A loop phenylalanine, set beside a stretch of helical surface, is the most distinctive residue of this site on a transposase from the Rhizobium/Agrobacterium group. The binder is a nanobody, numbered sequentially along its chain, as is the target. All structures and binding effects described here are predictions, not measurements.

Target: MLNADIESWALARAHHIVLNEGLNLAKAAQDLDRKRSRSLVYELRKVITAAIVEAHAASFDPDGVQR

Starting nanobody: QVQLQESGGGLVQAGGSLRLSCAASGSFDIIILMGWYRQAPGKEREFVAGIAGEDFIKYADSVKGRFTISRDNAKNTVYLQMNSLKPEDTAVYYCAVLTITFGGPDSPGADVRYYWGQGTQVTVSS

Computed backbone of the complex, before any changes:
């Protein structure tokens, strides 16, 4: 696999996270909507965590996996 | 807990095709990746194909151009279309799924786990 593929994936993923989850949070914060802002912080944390785990696991080496 | 239901294996003549399916069910927040591994008698388990996220796909060199992996996110199902099958493809094929489960808004932790299917036999006769 080419290193450029993972770099291109990372750029696209970060772009989508910023323009979707990031923008939603920014809008809620600007509207002073505290409940929605807290919910969107959690959503943003989840998608960032998932992206990092996905990047780490992209070698498809499941060390320690059991059946 | 996550359960994987594999199907689609069987006996086929060389040059033939089979389509494997693996459906994930149980408790998880996100499926990070789904993939296929295989093990022939007397050999170590080897990677066949995997898909991470929506569009990051990897194949073992031995199957490139013949096998196609895809997923249906609505059904939490991964497929392996196997064309131009060879006797060397004979093996038990295992589905593997990597999941993440979060502890909630006030918890910083996440549980990241691999799950494996029970395997489905693919036999390619010459």
């Amino acid at each position: 696999m080419l290193n450029a593929d993972i770099e291109s994936w990372a750029l696209a993923r970060a772009h989508h996270i910023v323009l979707n989850e990031g923008l939603n949070l920014a809008k809620a914060a600007q509207d002073l909507d505290r409940k929605r802002s807290r919910s969107l912080v959690y959503e943003l944390r989840k998608v960032i965590t998932a992206a990092i785990v996905e990047a780490h696991a992209a070698s498809f080496d499941p060390d320690g996996v059991q059946r | 807990q996550v359960q994987l239901q594999e199907s689609g294996g069987g006996l086929v003549q060389a040059g033939g095709s089979l389509r494997l399916s693996c459906a994930a069910s149980g408790s998880f927040d996100i499926i990070i990746l789904m993939g296929w591994y295989r093990q022939a008698p007397g050999k170590e388990r080897e990677f066949v194909a995997g898909i991470a996220g929506e569009d990051f796909i990897k194949y073992a060199d031995s199957v490139k151009g013949r096998f196609t992996i895809s997923r249906d996110n609505a059904k939490n199902t991964v497929y392996l279309q196997m064309n131009s099958l060879k006797p060397e493809d004979t093996a038990v094929y295992y589905c593997a799924v990597l999941t993440i489960t979060f502890g909630g808004p006030d918890s910083p932790g996440a549980d990241v786990r691999y799950y494996w299917g029970q395997g489905t036999q693919v036999t390619v006769s010459s």

The phenylalanine is target F60, and nanobody L33, F47, F56 and K58 pack around it. Each mutant is compared with the parent sequence, the best design so far.

## Mutant 1

I30R in CDR1, F56Y in CDR2 and Y114S in CDR3 come first. I30 grazes target A50, F56 packs on A58 and F60, and Y114 lies against P62 and V65.

Together they are expected to enhance affinity, and this becomes the parent sequence. Y56 adds target D5, I6 and W9, S114 hydrogen-bonds to the Q66 backbone, and nanobody D55 bonds to target W9. The broader CDR2 footprint may explain the gain.

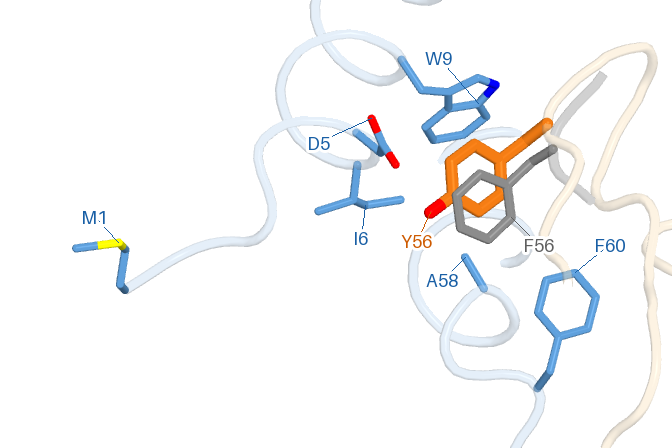
F56Y near target I6, W9 and F60, with the old side chain gray, the new one orange and target residues blue. These views use one predicted model apiece and draw its polar contacts as dashes; the text follows the consensus of the predictions, so the two can differ.

## Mutant 2

G53H and K58R alter CDR2, where G53 brushes target E54 and K58 rests on F60.

Expected affinity falls sharply. H53 reaches target R13 and E54, and R58 bonds to the A58 backbone, but the pose shifts and D55 loses target W9. The added bulk may not fit this parent.

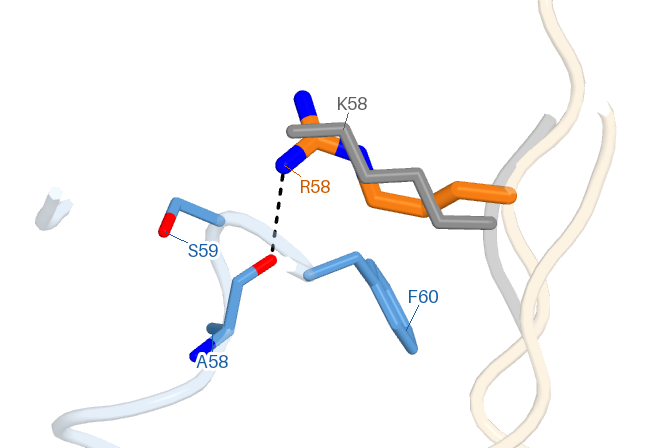
K58R beside target A58, S59 and F60.

## Mutant 3

I32R and L33I change CDR1. I32 covers target A50, V53 and E54, while L33 contacts A57 and F60.

The pair is expected to reduce affinity greatly. I33 keeps the same partners. R32 forms a salt bridge with target E54 but gives up A50 and V53 and approaches R13, whose like charge may offset the bridge.

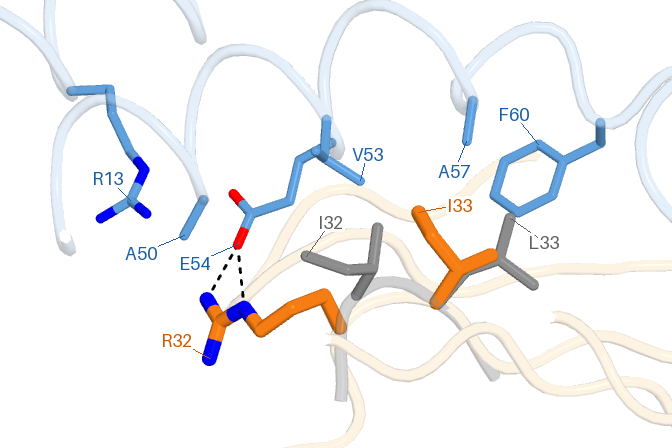
I32R and L33I with target R13, V53, E54 and F60.

## Mutant 4

G53H and K58R return with Y59F. In the parent, G53 skims target E54, K58 meets F60, and Y59 has no steady partner.

Again, a large reduction in affinity is expected. F59 stays off the target, H53 makes only glancing contacts, and R58 bonds to the target A58 backbone. As in mutant 2, L33 loses target A57 and D55 loses W9, suggesting the same poor fit.

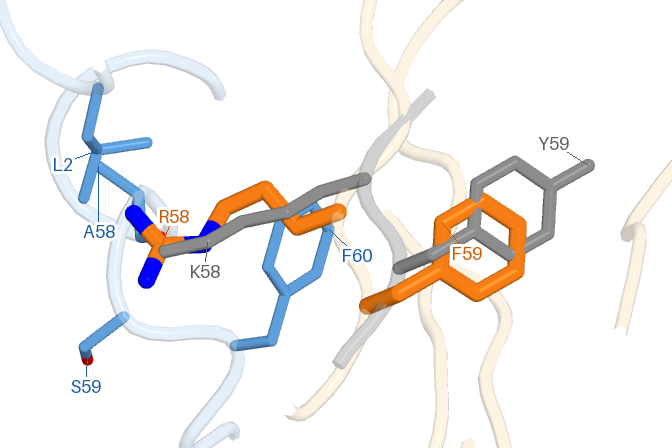
K58R and Y59F near target A58, S59 and F60.

## Mutant 5

G50Q in CDR2 joins G104F and P105L in CDR3. G50 lightly touches target F60, the G104 and P105 backbones bond to R45, and both residues also engage Y42.

These mutations are expected to reduce affinity severely, and no reliable pose emerges. Glycine and proline favor particular backbone shapes, so replacing both may distort CDR3.

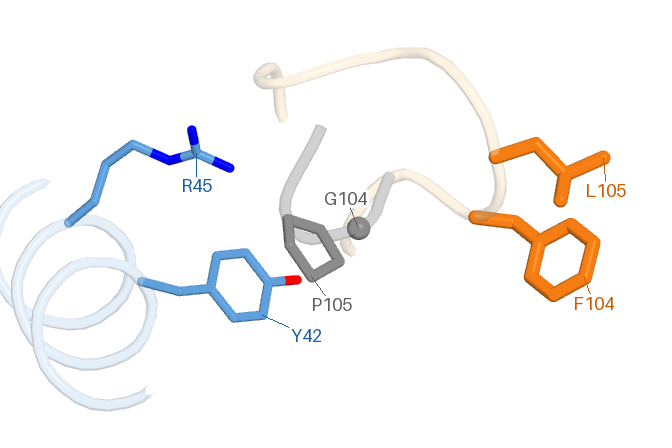
G104F and P105L, laid onto the parent's pose, beside target Y42 and R45.

## Mutant 6

L98F, F102V and G104D all lie in CDR3. L98 grazes target A57, F102 packs on K46 and T49, and the G104 backbone bonds to Y42 and R45.

Expected affinity drops steeply. F98 finds target V65 and V102 keeps its partners, but D104 only brushes R45 despite their opposite charges. P105 and S107 also lose their bonds to that arginine, so loop shape probably matters more here than charge.

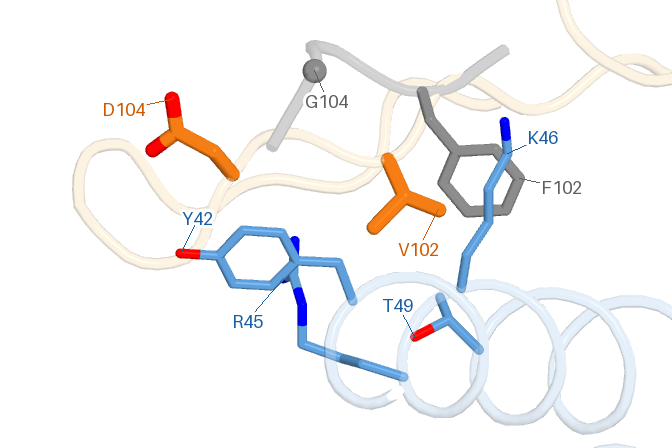
F102V and G104D with target Y42, R45, K46 and T49.

## Mutant 7

L33R, F102E and S114L replace residues that contact target A57 and F60, K46 and T49, and the Q66 backbone, respectively.

Affinity is expected to be much reduced, and the complex cannot be modelled with confidence. Putting charges in place of hydrophobic packing residues is a plausible cause.

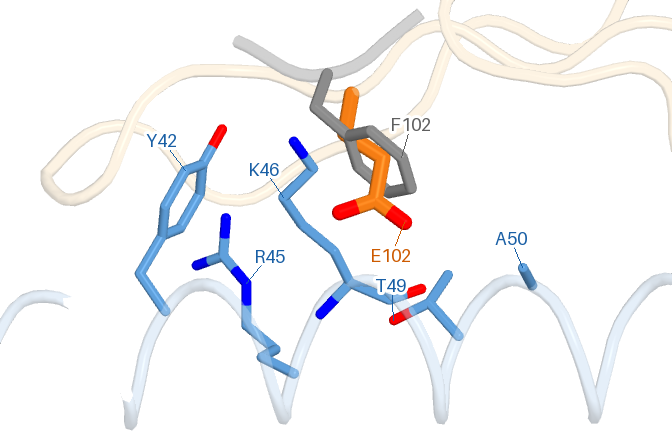
F102E near target K46 and T49.

## Mutant 8

Y56F comes with F102Y and S107P. Y56 spans target D5, I6, W9, A58 and F60, F102 lies on K46 and T49, and the S107 backbone bonds to R45.

This set is expected to reduce affinity. Y102 gains a bond to the target K46 backbone, but F56 loses W9, and P107 and G104 let go of R45. Proline has no backbone NH and restricts the loop, which may contribute.

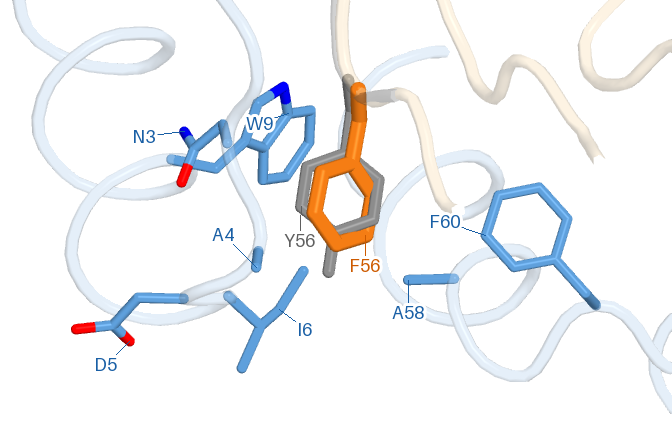
Y56F among target I6, W9, A58 and F60.

## Mutant 9

I51D and G53H accompany P105Y. I51 and G53 skim target F60 and E54, respectively, while P105 packs on Y42 and bonds to R45.

Reduced affinity is expected. H53 packs on target E54 and Y105 adds R38 and V41, yet D55, G104 and S107 lose hydrogen bonds. D51 also puts a charge at a position that usually faces the nanobody's core, a possible further cost.

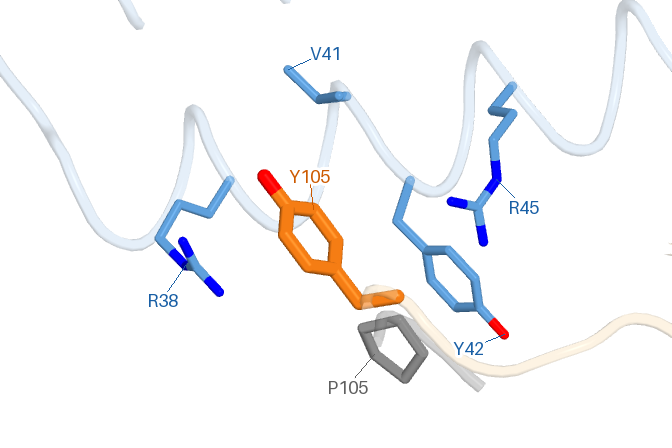
P105Y beside target R38, V41, Y42 and R45.

## Mutant 10

I32A is paired with K58R. I32 sits against target A50, V53 and E54, and K58 against F60.

The pair is expected to enhance affinity and is carried into the parent sequence. A32 retains only target E54, and R58 stays on F60. Although some CDR3 hydrogen bonds disappear, L33 gains target P62, L98 gains V65 and I100 gains A50. A smaller residue 32 may let its neighbors settle closer.

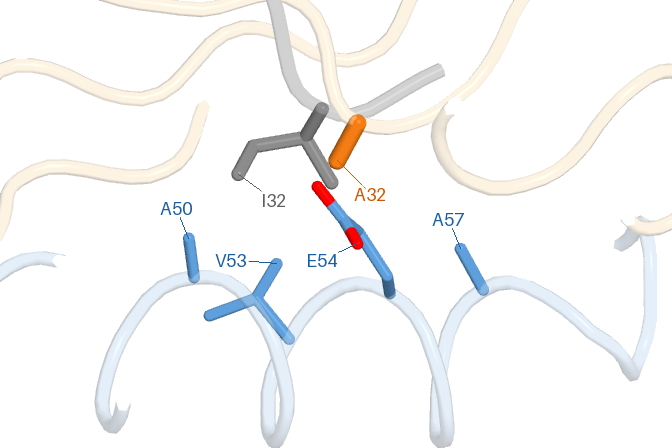
I32A facing target A50, V53, E54 and A57.

## Mutant 11

D55G and Y56Q in CDR2 come with R113K in CDR3. D55 bonds to target W9, Y56 covers the patch around I6, W9 and F60, and R113 grazes Q66.

A large reduction in affinity is expected. G55 and K113 have no steady partners, and Q56 keeps only target W9. The pose shifts, and framework Y37 loses its bond to the target F60 backbone. Removing the aromatic ring probably unseats CDR2.

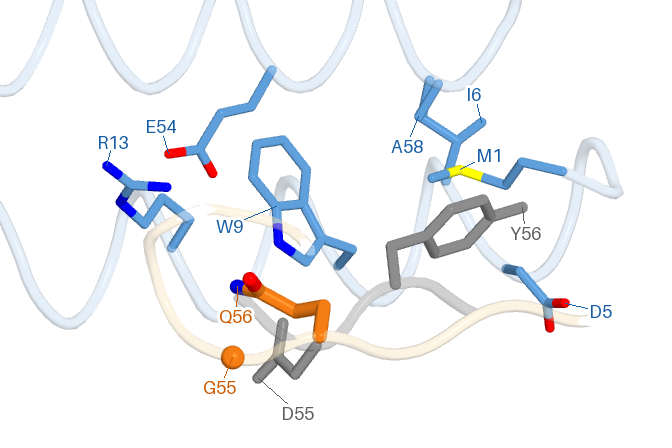
D55G and Y56Q near target I6, W9 and A58.

## Mutant 12

A52V, G53H and Y59F all fall in CDR2. A52 packs on target A57, A58 and F60, G53 brushes E54, and Y59 makes no lasting contact.

This combination is expected to enhance affinity and becomes the parent sequence. V52 packs on target E54, A57 and F60, while H53 lies against W9 and R13 and hydrogen-bonds to E54. F59 remains off the target. G53H and Y59F both appeared in mutant 4, so A32, V52 or both may be what lets the histidine fit.

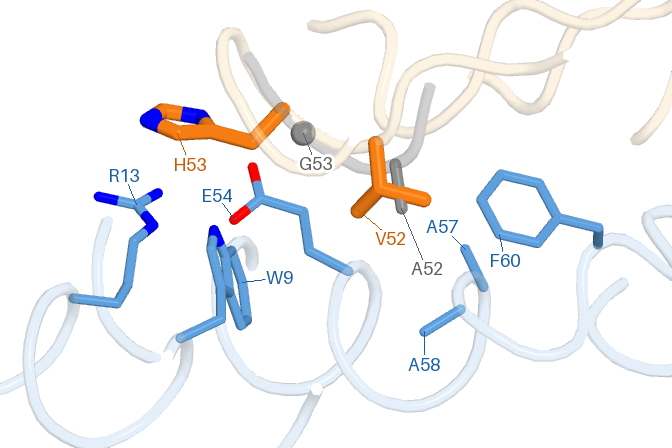
A52V and G53H with target W9, R13, E54, A57 and F60.

## Mutant 13

Y56F and S114Y restore starting residues. Y56 occupies the target patch from I6 and W9 to F60, and S114 bonds to D63 and Q66.

The reversions are expected to reduce affinity. F56 keeps its packing partners, but Y114 trades those hydrogen bonds for contact with target P62 and V65. This polar edge may suit serine better.

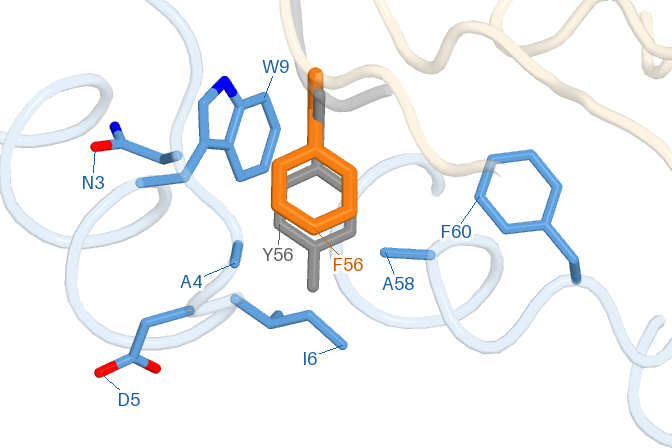
Y56F near target D5, I6, W9 and F60.

## Mutant 14

Y56S joins A96F and G103E. Y56 packs around target I6, W9 and F60, A96 skims P62, and the G103 backbone bonds to Y42 and R45.

Expected affinity is far lower. F96 reaches target V65, but S56 only grazes W9 and E103 has no steady contact. Serine seems too small for the aromatic's patch, and glutamate may disturb the CDR3 turn.

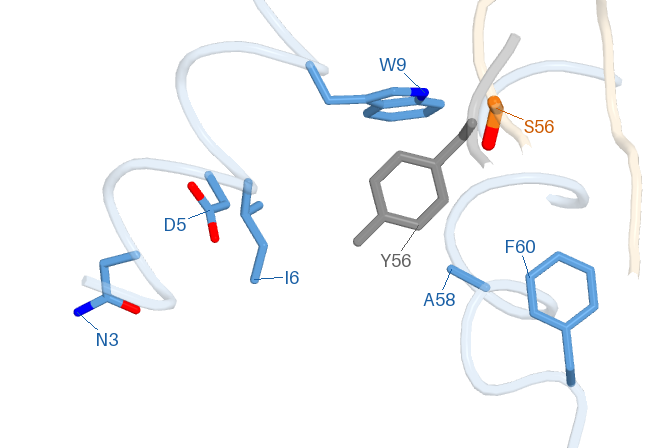
Y56S with target I6, W9, A58 and F60.

## Mutant 15

A32V, Y56F and D111E are conservative mutations. A32 lightly touches target V53 and E54, Y56 covers its patch around W9 and F60, and D111 brushes R67.

They are expected to reduce affinity. V32 packs on target E54 and F56 keeps the same partners, while E111 makes no steady contact and V112 loses its backbone bond with R67. That loss may matter, though the contacts cannot separate the mutations' effects.

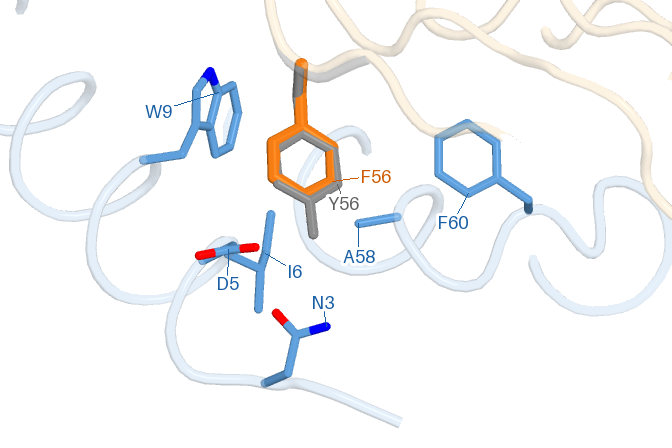
Y56F beside target D5, I6, W9 and F60.

## Mutant 16

D111T and S114Y alter CDR3, where D111 skims target R67 and S114 bonds to D63 and Q66.

Here too, reduced affinity is expected. T111 has no lasting partner, and Y114 packs on target P62 and V65 without the serine's bonds. The echo of mutant 13 supports a preference for serine.

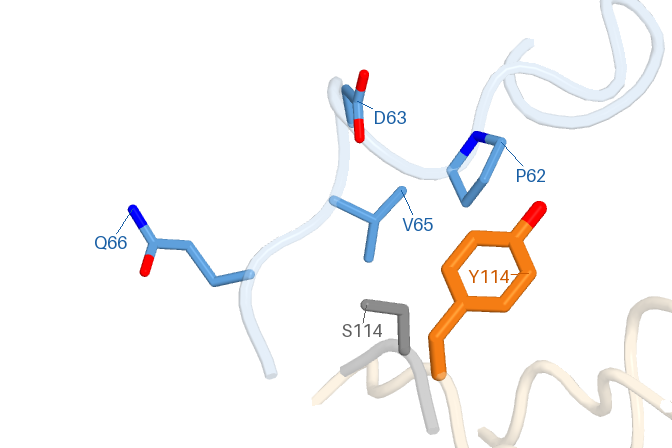
S114Y with target P62, D63, V65 and Q66.

## Mutant 17

G50Q and H53Q introduce glutamines into CDR2. G50 grazes target F60, and H53 contacts W9, R13 and E54.

This pair is expected to reduce affinity strongly. Q53 keeps target W9 and E54, but the pose shifts, L33 leaves F60 and Y37 loses its bond there. Q50, also present in mutant 5, may crowd the space around the phenylalanine.

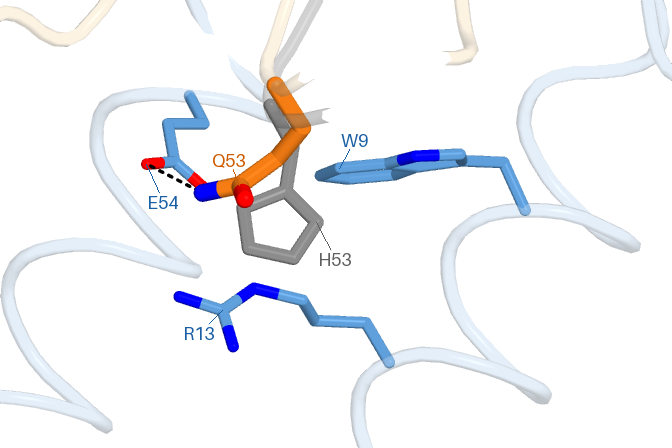
H53Q beside target W9, R13 and E54.

## What the target wants

Mutant 12 is the best design overall, with a confidently modelled interface and much higher expected affinity than the start. It carries I30R, I32A, A52V, G53H, F56Y, K58R, Y59F and Y114S.

Final nanobody: QVQLQESGGGLVQAGGSLRLSCAASGSFDRIALMGWYRQAPGKEREFVAGIVHEDYIRFADSVKGRFTISRDNAKNTVYLQMNSLKPEDTAVYYCAVLTITFGGPDSPGADVRSYWGQGTQVTVSS

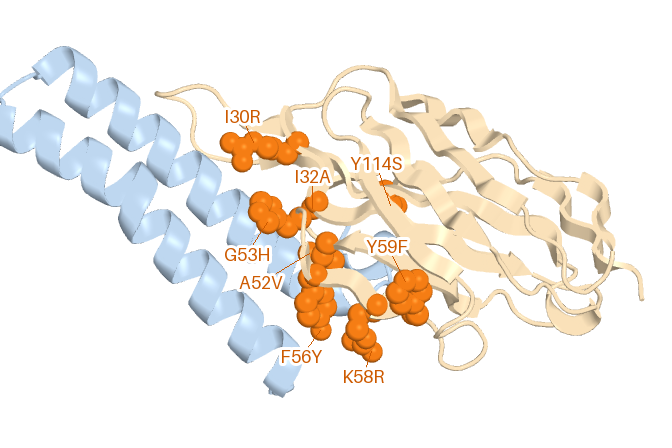
The final complex, with the target pale blue, the nanobody pale orange and the changed side chains as orange spheres.

The predictions favor enclosing target F60 with nanobody L33, F47, V52, Y56 and R58, while Y37 bonds to its backbone. Position 56 appears to need an aromatic ring, preferably tyrosine. Beside it, D55 bonds to target W9 and H53 to E54, though the histidine is favored only alongside A32 and V52.

In CDR3, they favor hydrophobic L98, I100 and F102, an intact G103–G104–P105 turn presenting its backbone to target Y42 and R45, and a small polar S114 for D63 and Q66.

They disfavor designs with bulk at nanobody position 50, charges at 32, 33 or 102, or replacements in the turn. Because every mutant combines mutations, these preferences remain inferences from sets of changes.